# Side-chain substitutions in a minibinder against an Rrf2 family regulator

The target is an Rrf2 family transcriptional regulator from Acidithiobacillus.

Target sequence: MMFSKSSECALRAMIYIAARKPGTPVLSRDVAEYLGMPIQCITKIMRGLAKRGLLESLKGRGGGFVLTRNADSLNILDVVEAVEGRLTPHCLLGLKVCADETACPVHCQWAQLRGQEMEVLRQQSIGAMAQMLFASPGNLA

Starting binder sequence: SALARRVKRMTARIERRLQRLMRAGSSGRHLLVAALFMTVIQNSKSLEEMAAGLEAVERMVEELEEEQRRAQ

The predicted pose of the binder on its target:
């Protein structure tokens, strides 16, 4: 199963929020502008993330959202599972052969990564992703 | 060393390409490739192993860029 559009948007939204100064509320319209998506879609996704405990919706007009936990304590799998529910054993890159341990007559480089996909998602925090994607090139050297 | 310099160039190049994909609104698959890229950097035990992993990541990035161009 590939990421749904909702999971993609949720991940991008969470990474964008994590790239902001900690504690700074982020408005749905700012996220919608960044992602190039209708604000109604983004608002629904952000409220869903808040309902699942990943964001806290701040009260009042002009409110916004903040992360409920340190960005370094949230990993990619946490966000995806909050949106999709429990992931089934399959290649998240959309390769059907990765879903069948014995049906791949030629183990490609992806077969050796299949068990590692879930570990990769657990290893990388939303904070680390924000640092890499929004920082200057070479920051990881 | 020449290998270390090559690894640095590949790393910087991949970073820039992933950052562009993120800004262009590509599919969430680039996020998985970005996570894999960081995992290669963090877990490789030698420059040879890291270079091989980065080459694999760069092929994935190229495929994502082709998909983005076709969607335009």
């Amino acid at each position: 199963m590939m990421f749904s559009k909702s999971s993609e948007c949720a991940l991008r939204a969470m990474i964008y929020i994590a790239a902001r100064k900690p504690g700074t509320p982020v408005l749905s319209r700012d996220v919608a502008e960044y992602l190039g998506m209708p604000i109604q879609c983004i608002t629904k996704i952000m409220r869903g993330l808040a309902k699942r405990g990943l964001l806290e919706s701040l009260k009042g007009r002009g409110g916004g959202f903040v992360l409920t936990r340190n960005a370094d304590s949230l990993n990619i799998l946490d966000v995806v599972e909050a949106v999709e529910g429990r992931l089934t054993p399959h290649c998240l890159l959309g390769l059907k052969v990765c879903a069948d341990e014995t049906a791949c007559p030629v183990h490609c480089q992806w077969a050796q990564l299949r068990g590692q996909e879930m570990e990769v998602l657990r290893q990388q925090s939303i904070g680390a992703m924000a640092q890499m994607l929004f920082a200057s090139p070479g920051n990881l050297a | 060393s020449a290998l270390a310099r090559r690894v640095k160039r590949m790393t910087a190049r991949i970073e820039r390409r992933l950052q562009r994909l993120m800004r262009a609104g590509s599919s969430g698959r680039h996020l998985l490739v970005a996570a894999l890229f960081m995992t290669v950097i963090q877990n490789s035990k030698s420059l040879e192993e890291m270079a091989a992993g980065l080459e694999a990541v760069e092929r994935m990035v190229e495929e994502l860029e082709e998909e983005q161009r076709r969607a335009q």

All structures and effects on binding described here come from a prediction model, so they are plausible estimates and not measurements.

## The two binder helices

The first design combines Ala2→Gly and Gly28→Ser in the binder. It ranks level with its parent, the best design so far, which is replaced only when a variant ranks better. Position 2 has no stable contact in either form. Ser28, early in helix 2, keeps the backbone hydrogen bond to target Glu8 and adds packing against target Phe3, while binder Ser26 gains a hydrogen bond to target Arg12. These additions bring no evident benefit.

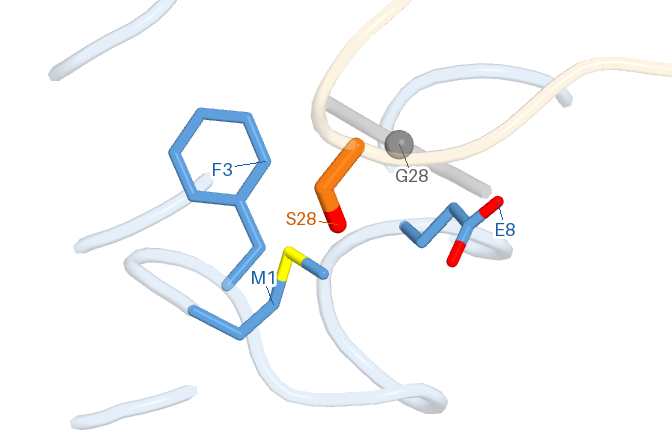
Gly28→Ser beside target Met1, Phe3 and Glu8, with the old residue in gray, the new in orange and the target's residues in blue. Dashes in these pictures mark polar contacts in a single prediction; only those that persist from model to model count as bonds in the text.

With Met38→Ser, the binder is predicted to bind far worse. Met38, on helix 2, lies against target Gln124, Ala128 and Met132, whereas the variant cannot be placed reliably. A short, polar serine probably leaves this patch uncovered.

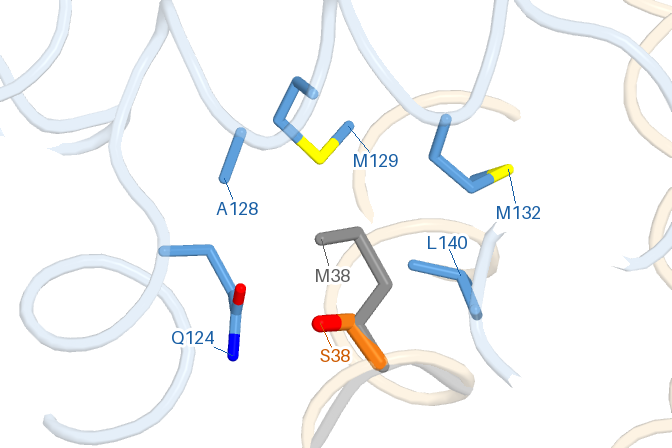
Met38→Ser, overlaid on the parent's pose, with target Gln124, Ala128, Met129 and Met132.

Gln42→Asn scores below the parent. Gln42, farther along helix 2, hydrogen-bonds to target Gln123 and Gln124. Asparagine keeps the amide but is one carbon shorter and may fail to reach, although its placement is uncertain.

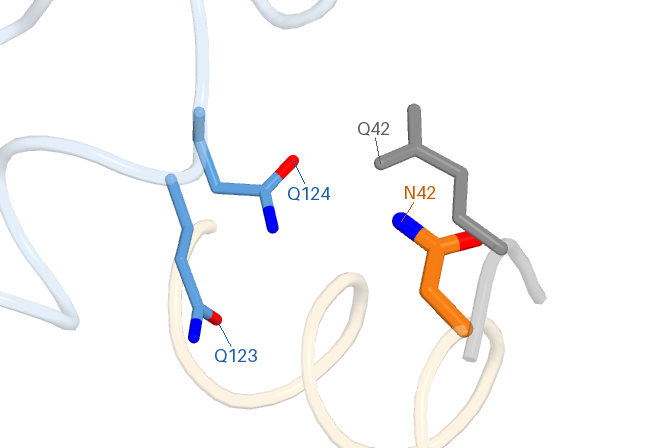
Gln42→Asn beside target Gln123 and Gln124.

Leu36→Gly is predicted to be tolerated. Both residues only graze target Val120, which suggests that leucine contributes little at this helix 2 site.

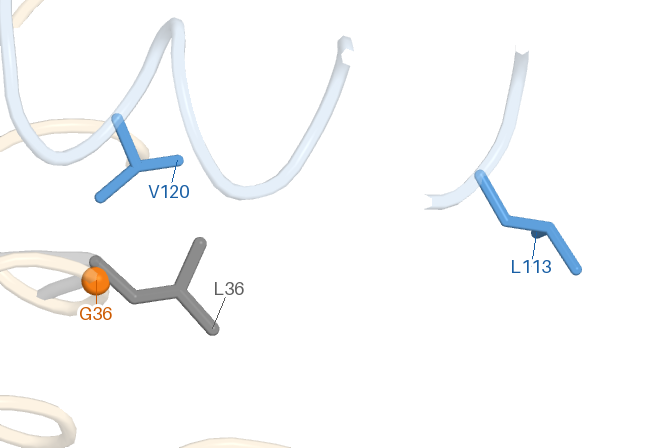
Leu36→Gly near target Leu113 and Val120.

The predicted effect of Ala35→His is strongly negative. Ala35 sets its methyl group against target Gln124, and the variant has no dependable bound arrangement. Helix 2 may approach the target too closely here to admit a ring.

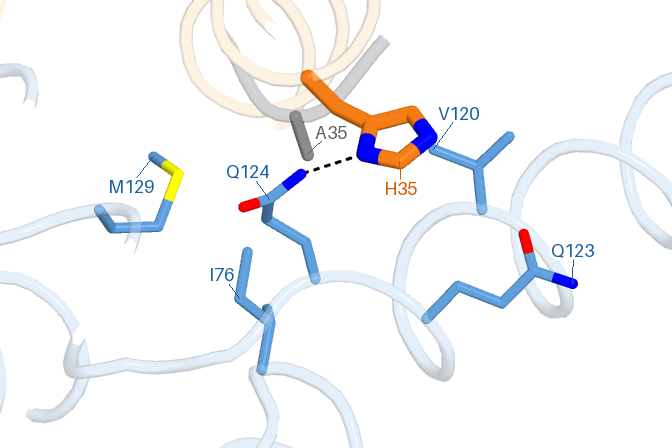
Ala35→His among target Ile76, Val120, Gln124 and Met129.

On helix 1, Gln19→Met ranks worse. Gln19 hydrogen-bonds to the backbone of target Met132 and Ala135 and rests against target Leu133. Methionine lacks the amide that makes those bonds, a possible cost, but the variant's structure is too uncertain to establish the cause.

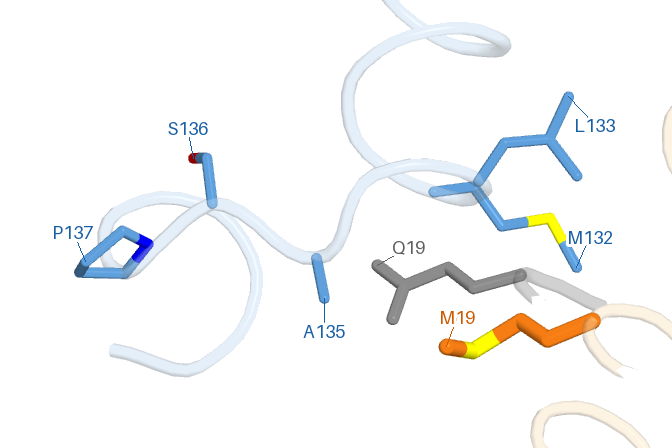
Gln19→Met beside target Met132, Leu133 and Ala135.

Together, Leu18→Tyr and Ala35→Tyr are predicted to be severely damaging. In the parent, Leu18 on helix 1 brushes target Met132 and Leu133, and Ala35 meets target Gln124. The new contacts are unresolved. Crowding at position 35 would fit the histidine result, but either tyrosine could be responsible.

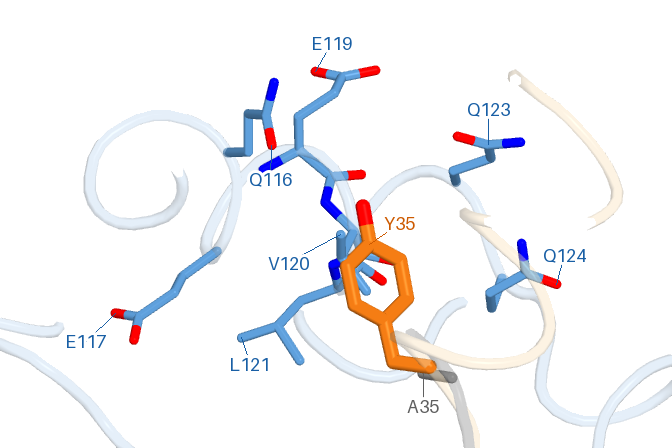
Ala35→Tyr, overlaid on the parent's pose, with target Val120, Leu121 and Gln124.

The design carrying Glu15→Ser and Leu18→Tyr scores far below the parent. It has no trustworthy position on the target. Serine may be too short to keep Glu15's hydrogen bond to the backbone of target Gly138, and tyrosine may crowd target Met132 and Leu133. Tyr18 appears in two poor designs, but neither isolates it.

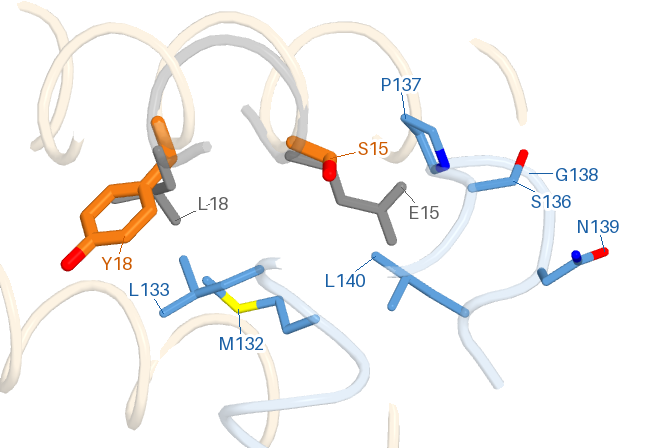
Glu15→Ser and Leu18→Tyr near target Met132, Leu133 and Gly138.

## Helix 2 and the surface around target Val120

Ile41→Leu leaves the ranking essentially unchanged. Neither isomer holds a consistent contact with the target. Binder Leu31 loses its packing against target Met129, apparently at little cost.

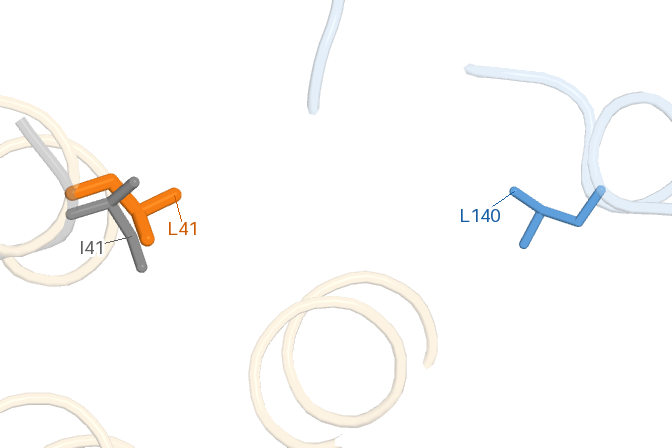
Ile41→Leu with target Leu140.

Thr39→Leu is predicted to bind worse. Threonine suits a mixed surface, touching target Val120 while hydrogen-bonding to target Gln124. The variant's contacts cannot be assigned, but loss of the hydroxyl and added bulk are both plausible causes.

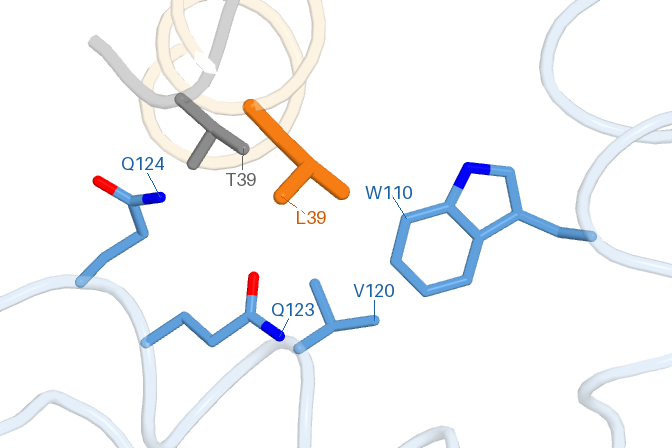
Thr39→Leu near target Trp110, Val120, Gln123 and Gln124.

Leu36→Arg ranks far better, and this design becomes the parent. Leucine only skims target Val120, while arginine lightly contacts both Val120 and Glu117 of the target. Such slight contacts do not by themselves explain the gain, though attraction between the positive guanidinium and the negative glutamate is a reasonable inference. Since glycine made no difference here, the benefit probably comes from what arginine adds.

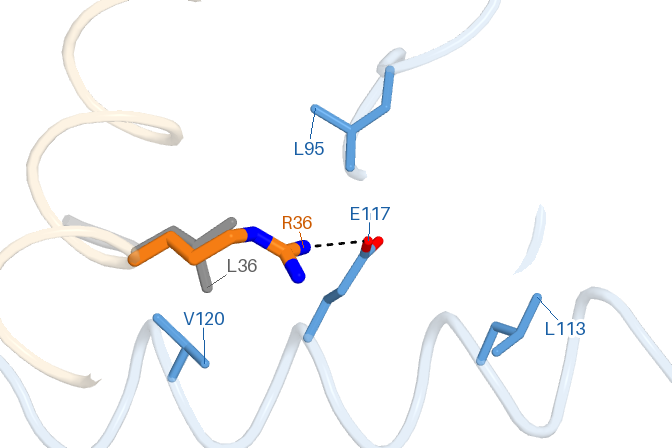
Leu36→Arg near target Leu113, Glu117 and Val120.

## The binder loop and the patch around target Met132

Ser26→Gly scores about the same as the Arg36 parent. This loop residue's backbone hydrogen bond moves from target Arg12 to target Glu8. Binder Arg23 gains contacts with target Arg12 and Tyr34, and binder Ser27 with target Met1. Meanwhile, binder Gly28 loses its bond to target Glu8, and binder Leu31 leaves target Ile15 and Met129. The gains and losses seem to cancel.

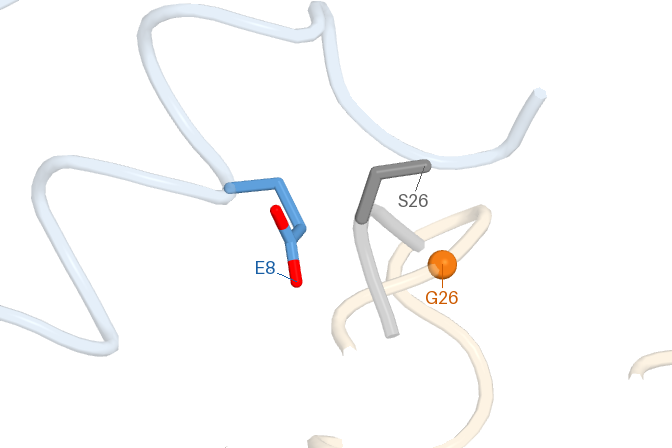
Ser26→Gly beside target Glu8, with the parent overlaid on the new pose.

The predicted effect of Gln19→Val with Ser26→Leu is neutral. Val19 packs against target Met132, replacing glutamine's hydrogen bond to that residue and its contact with target Leu133. Leu26 likewise trades a backbone bond to target Arg12 for packing. The binder shifts, gaining some contacts and losing others. Glutamine at position 19 is therefore dispensable in this setting, despite the earlier methionine result.

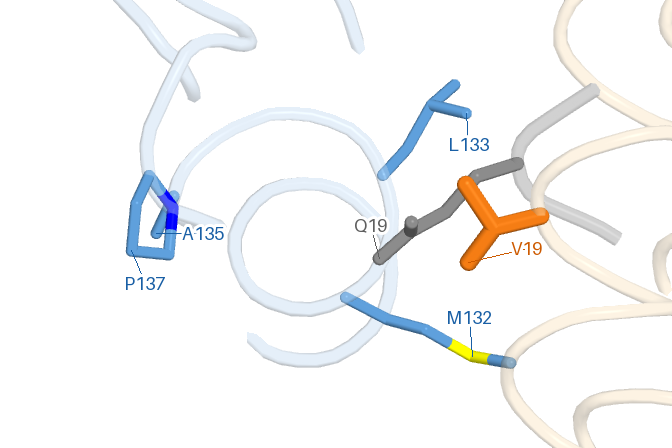
Gln19→Val beside target Met132, Leu133, Ala135 and Pro137.

Combining Ser26→Ala and Met38→Leu is predicted to be advantageous, and both are carried forward. Ala26 gives up the backbone bond to target Arg12 for a glancing contact. Leu38 covers the same target residues as the parent's methionine: Gln124, Ala128, Met129 and Met132. Binder Leu18 now meets target Met132, while binder Leu31 loses target Ile15. Leucine may fill the patch with less flexibility than methionine, but neither substitution can be credited alone.

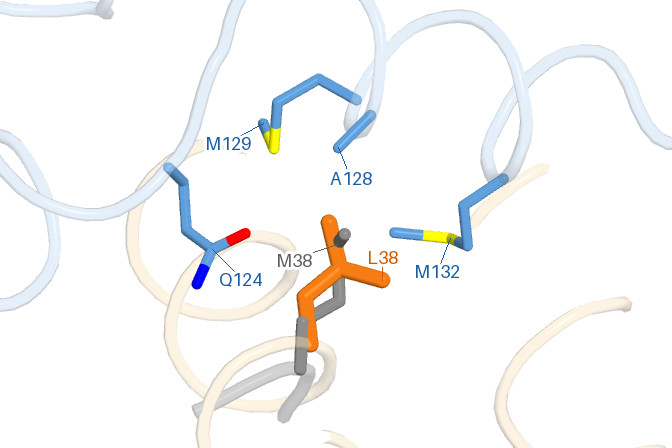
Met38→Leu against target Gln124, Ala128, Met129 and Met132.

## The surfaces around target Leu11, Met129 and Pro137

With Leu31→Phe, the design is predicted to bind far better and becomes the parent. Leucine, early in helix 2, contacts target Phe3 and Leu11, whereas phenylalanine lies against target Leu11 and Ile15. The broad ring plausibly fills this nonpolar surface more fully.

Helix 1 also adjusts. Binder Ala12 and Glu15 gain packing against target Pro137, and Glu15 leaves target Met132 and bonds to the backbone of target Gly138. Binder Met22 loses its contacts with target Arg12. Part of the benefit may thus arise away from the ring.

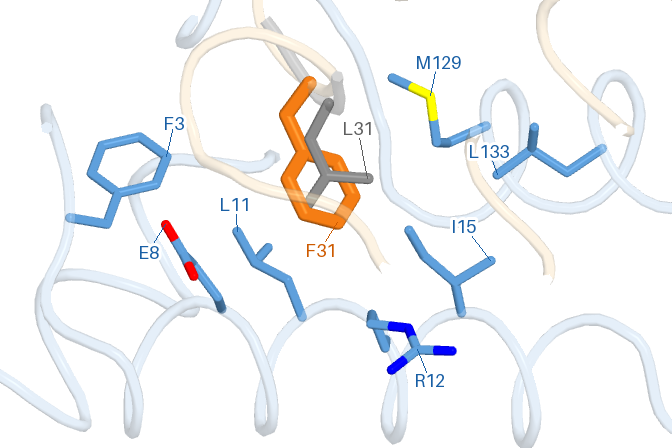
Leu31→Phe among target Phe3, Leu11, Ile15 and Met129.

Ala24→Glu with Phe31→Leu ranks far worse. In the loop, Ala24 grazes target Arg12, but Glu24 finds no lasting partner despite its complementary charge. Leu31 touches target Leu11 and Met129 but misses Ile15, and binder Ala12 and Glu15 lose their hold on the target's Pro137–Gly138 segment. This near reversal of the preceding design points to loss of the ring, although Glu24 may contribute.

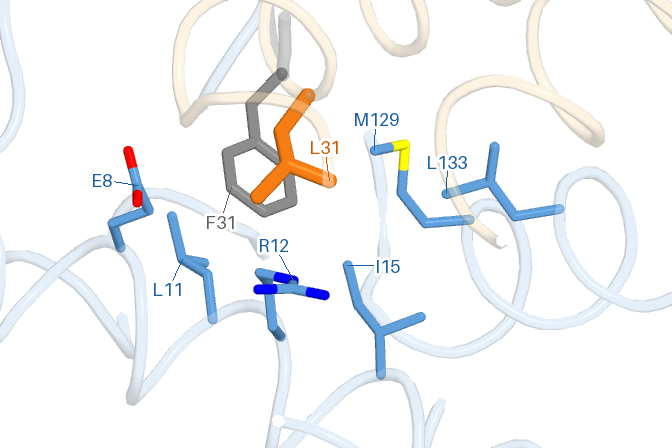
Phe31→Leu among target Leu11, Ile15 and Met129.

Ala34→Ile is predicted to be highly damaging. Alanine, on helix 2, contacts target Met129, and isoleucine extends to target Met132 and Leu133 as well. However, binder Ala12 and Glu15 lose packing against target Pro137, and Glu15 also loses target Leu140. The branched side chain may act as a wedge, gaining local contact at the expense of helix 1.

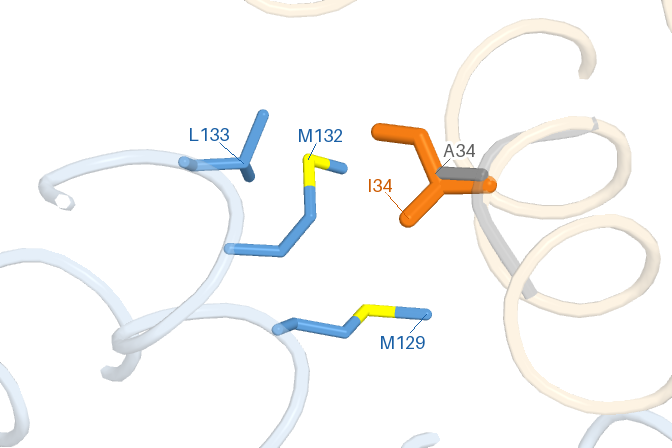
Ala34→Ile against target Met129, Met132 and Leu133.

The pair Ala12→Val and Ser27→Phe scores far below the parent. Val12 fails to keep alanine's contact with target Pro137, while loop position 27 only skims target Glu8 in either form. Binder Glu15, Arg16 and Arg23 lose contacts with target Leu140, Pro137 and Arg12, respectively. New packing by binder Arg29 and Arg36 against target Met2 and Val120 evidently does not compensate. Disturbance of helix 1 is a likely cause, but the two substitutions are not separated.

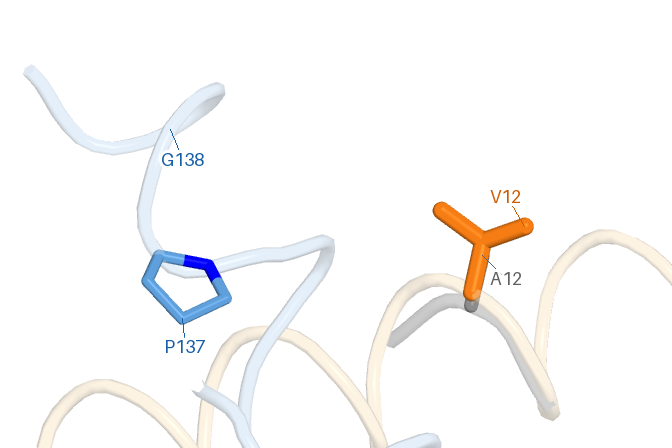
Ala12→Val beside target Pro137 and Gly138.

## The interface as a whole

The best design carries Ser26→Ala, Leu31→Phe, Leu36→Arg and Met38→Leu. It is predicted to bind far better than the starting binder, and its confidently modelled interface includes a salt bridge from binder Arg36 to target Glu117.

Final binder sequence: SALARRVKRMTARIERRLQRLMRAGASGRHFLVAARFLTVIQNSKSLEEMAAGLEAVERMVEELEEEQRRAQ

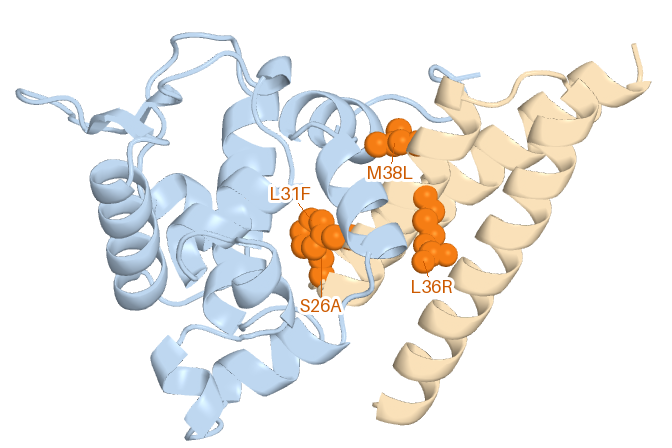
The whole complex, with the target in pale blue, the binder in pale orange and the side chains that differ from the start as orange spheres.

On binder helix 2, the predictions favor an aromatic ring at position 31 against target Leu11 and Ile15, and a sizeable nonpolar residue at 38 against target Ala128, Met129 and Met132. They also favor arginine at 36 facing target Glu117, with Thr39 and Gln42 supplying hydrogen bonds to target Gln124.

On helix 1, the favored arrangement places Ala12, Glu15 and Arg16 against target Pro137, with Glu15 and Gln19 bonding to the target backbone. Position 19 has some latitude, as do binder positions 2, 26, 28 and 41.

The predictions argue against enlarging binder Ala34 or Ala35, placing a small polar residue at 38, putting leucine at 39 or shortening Gln42. Added bulk at positions 12, 18 and 27 is also suspect, though it appears only in paired substitutions. A larger side chain seems to help only when both helices can stay seated on the target.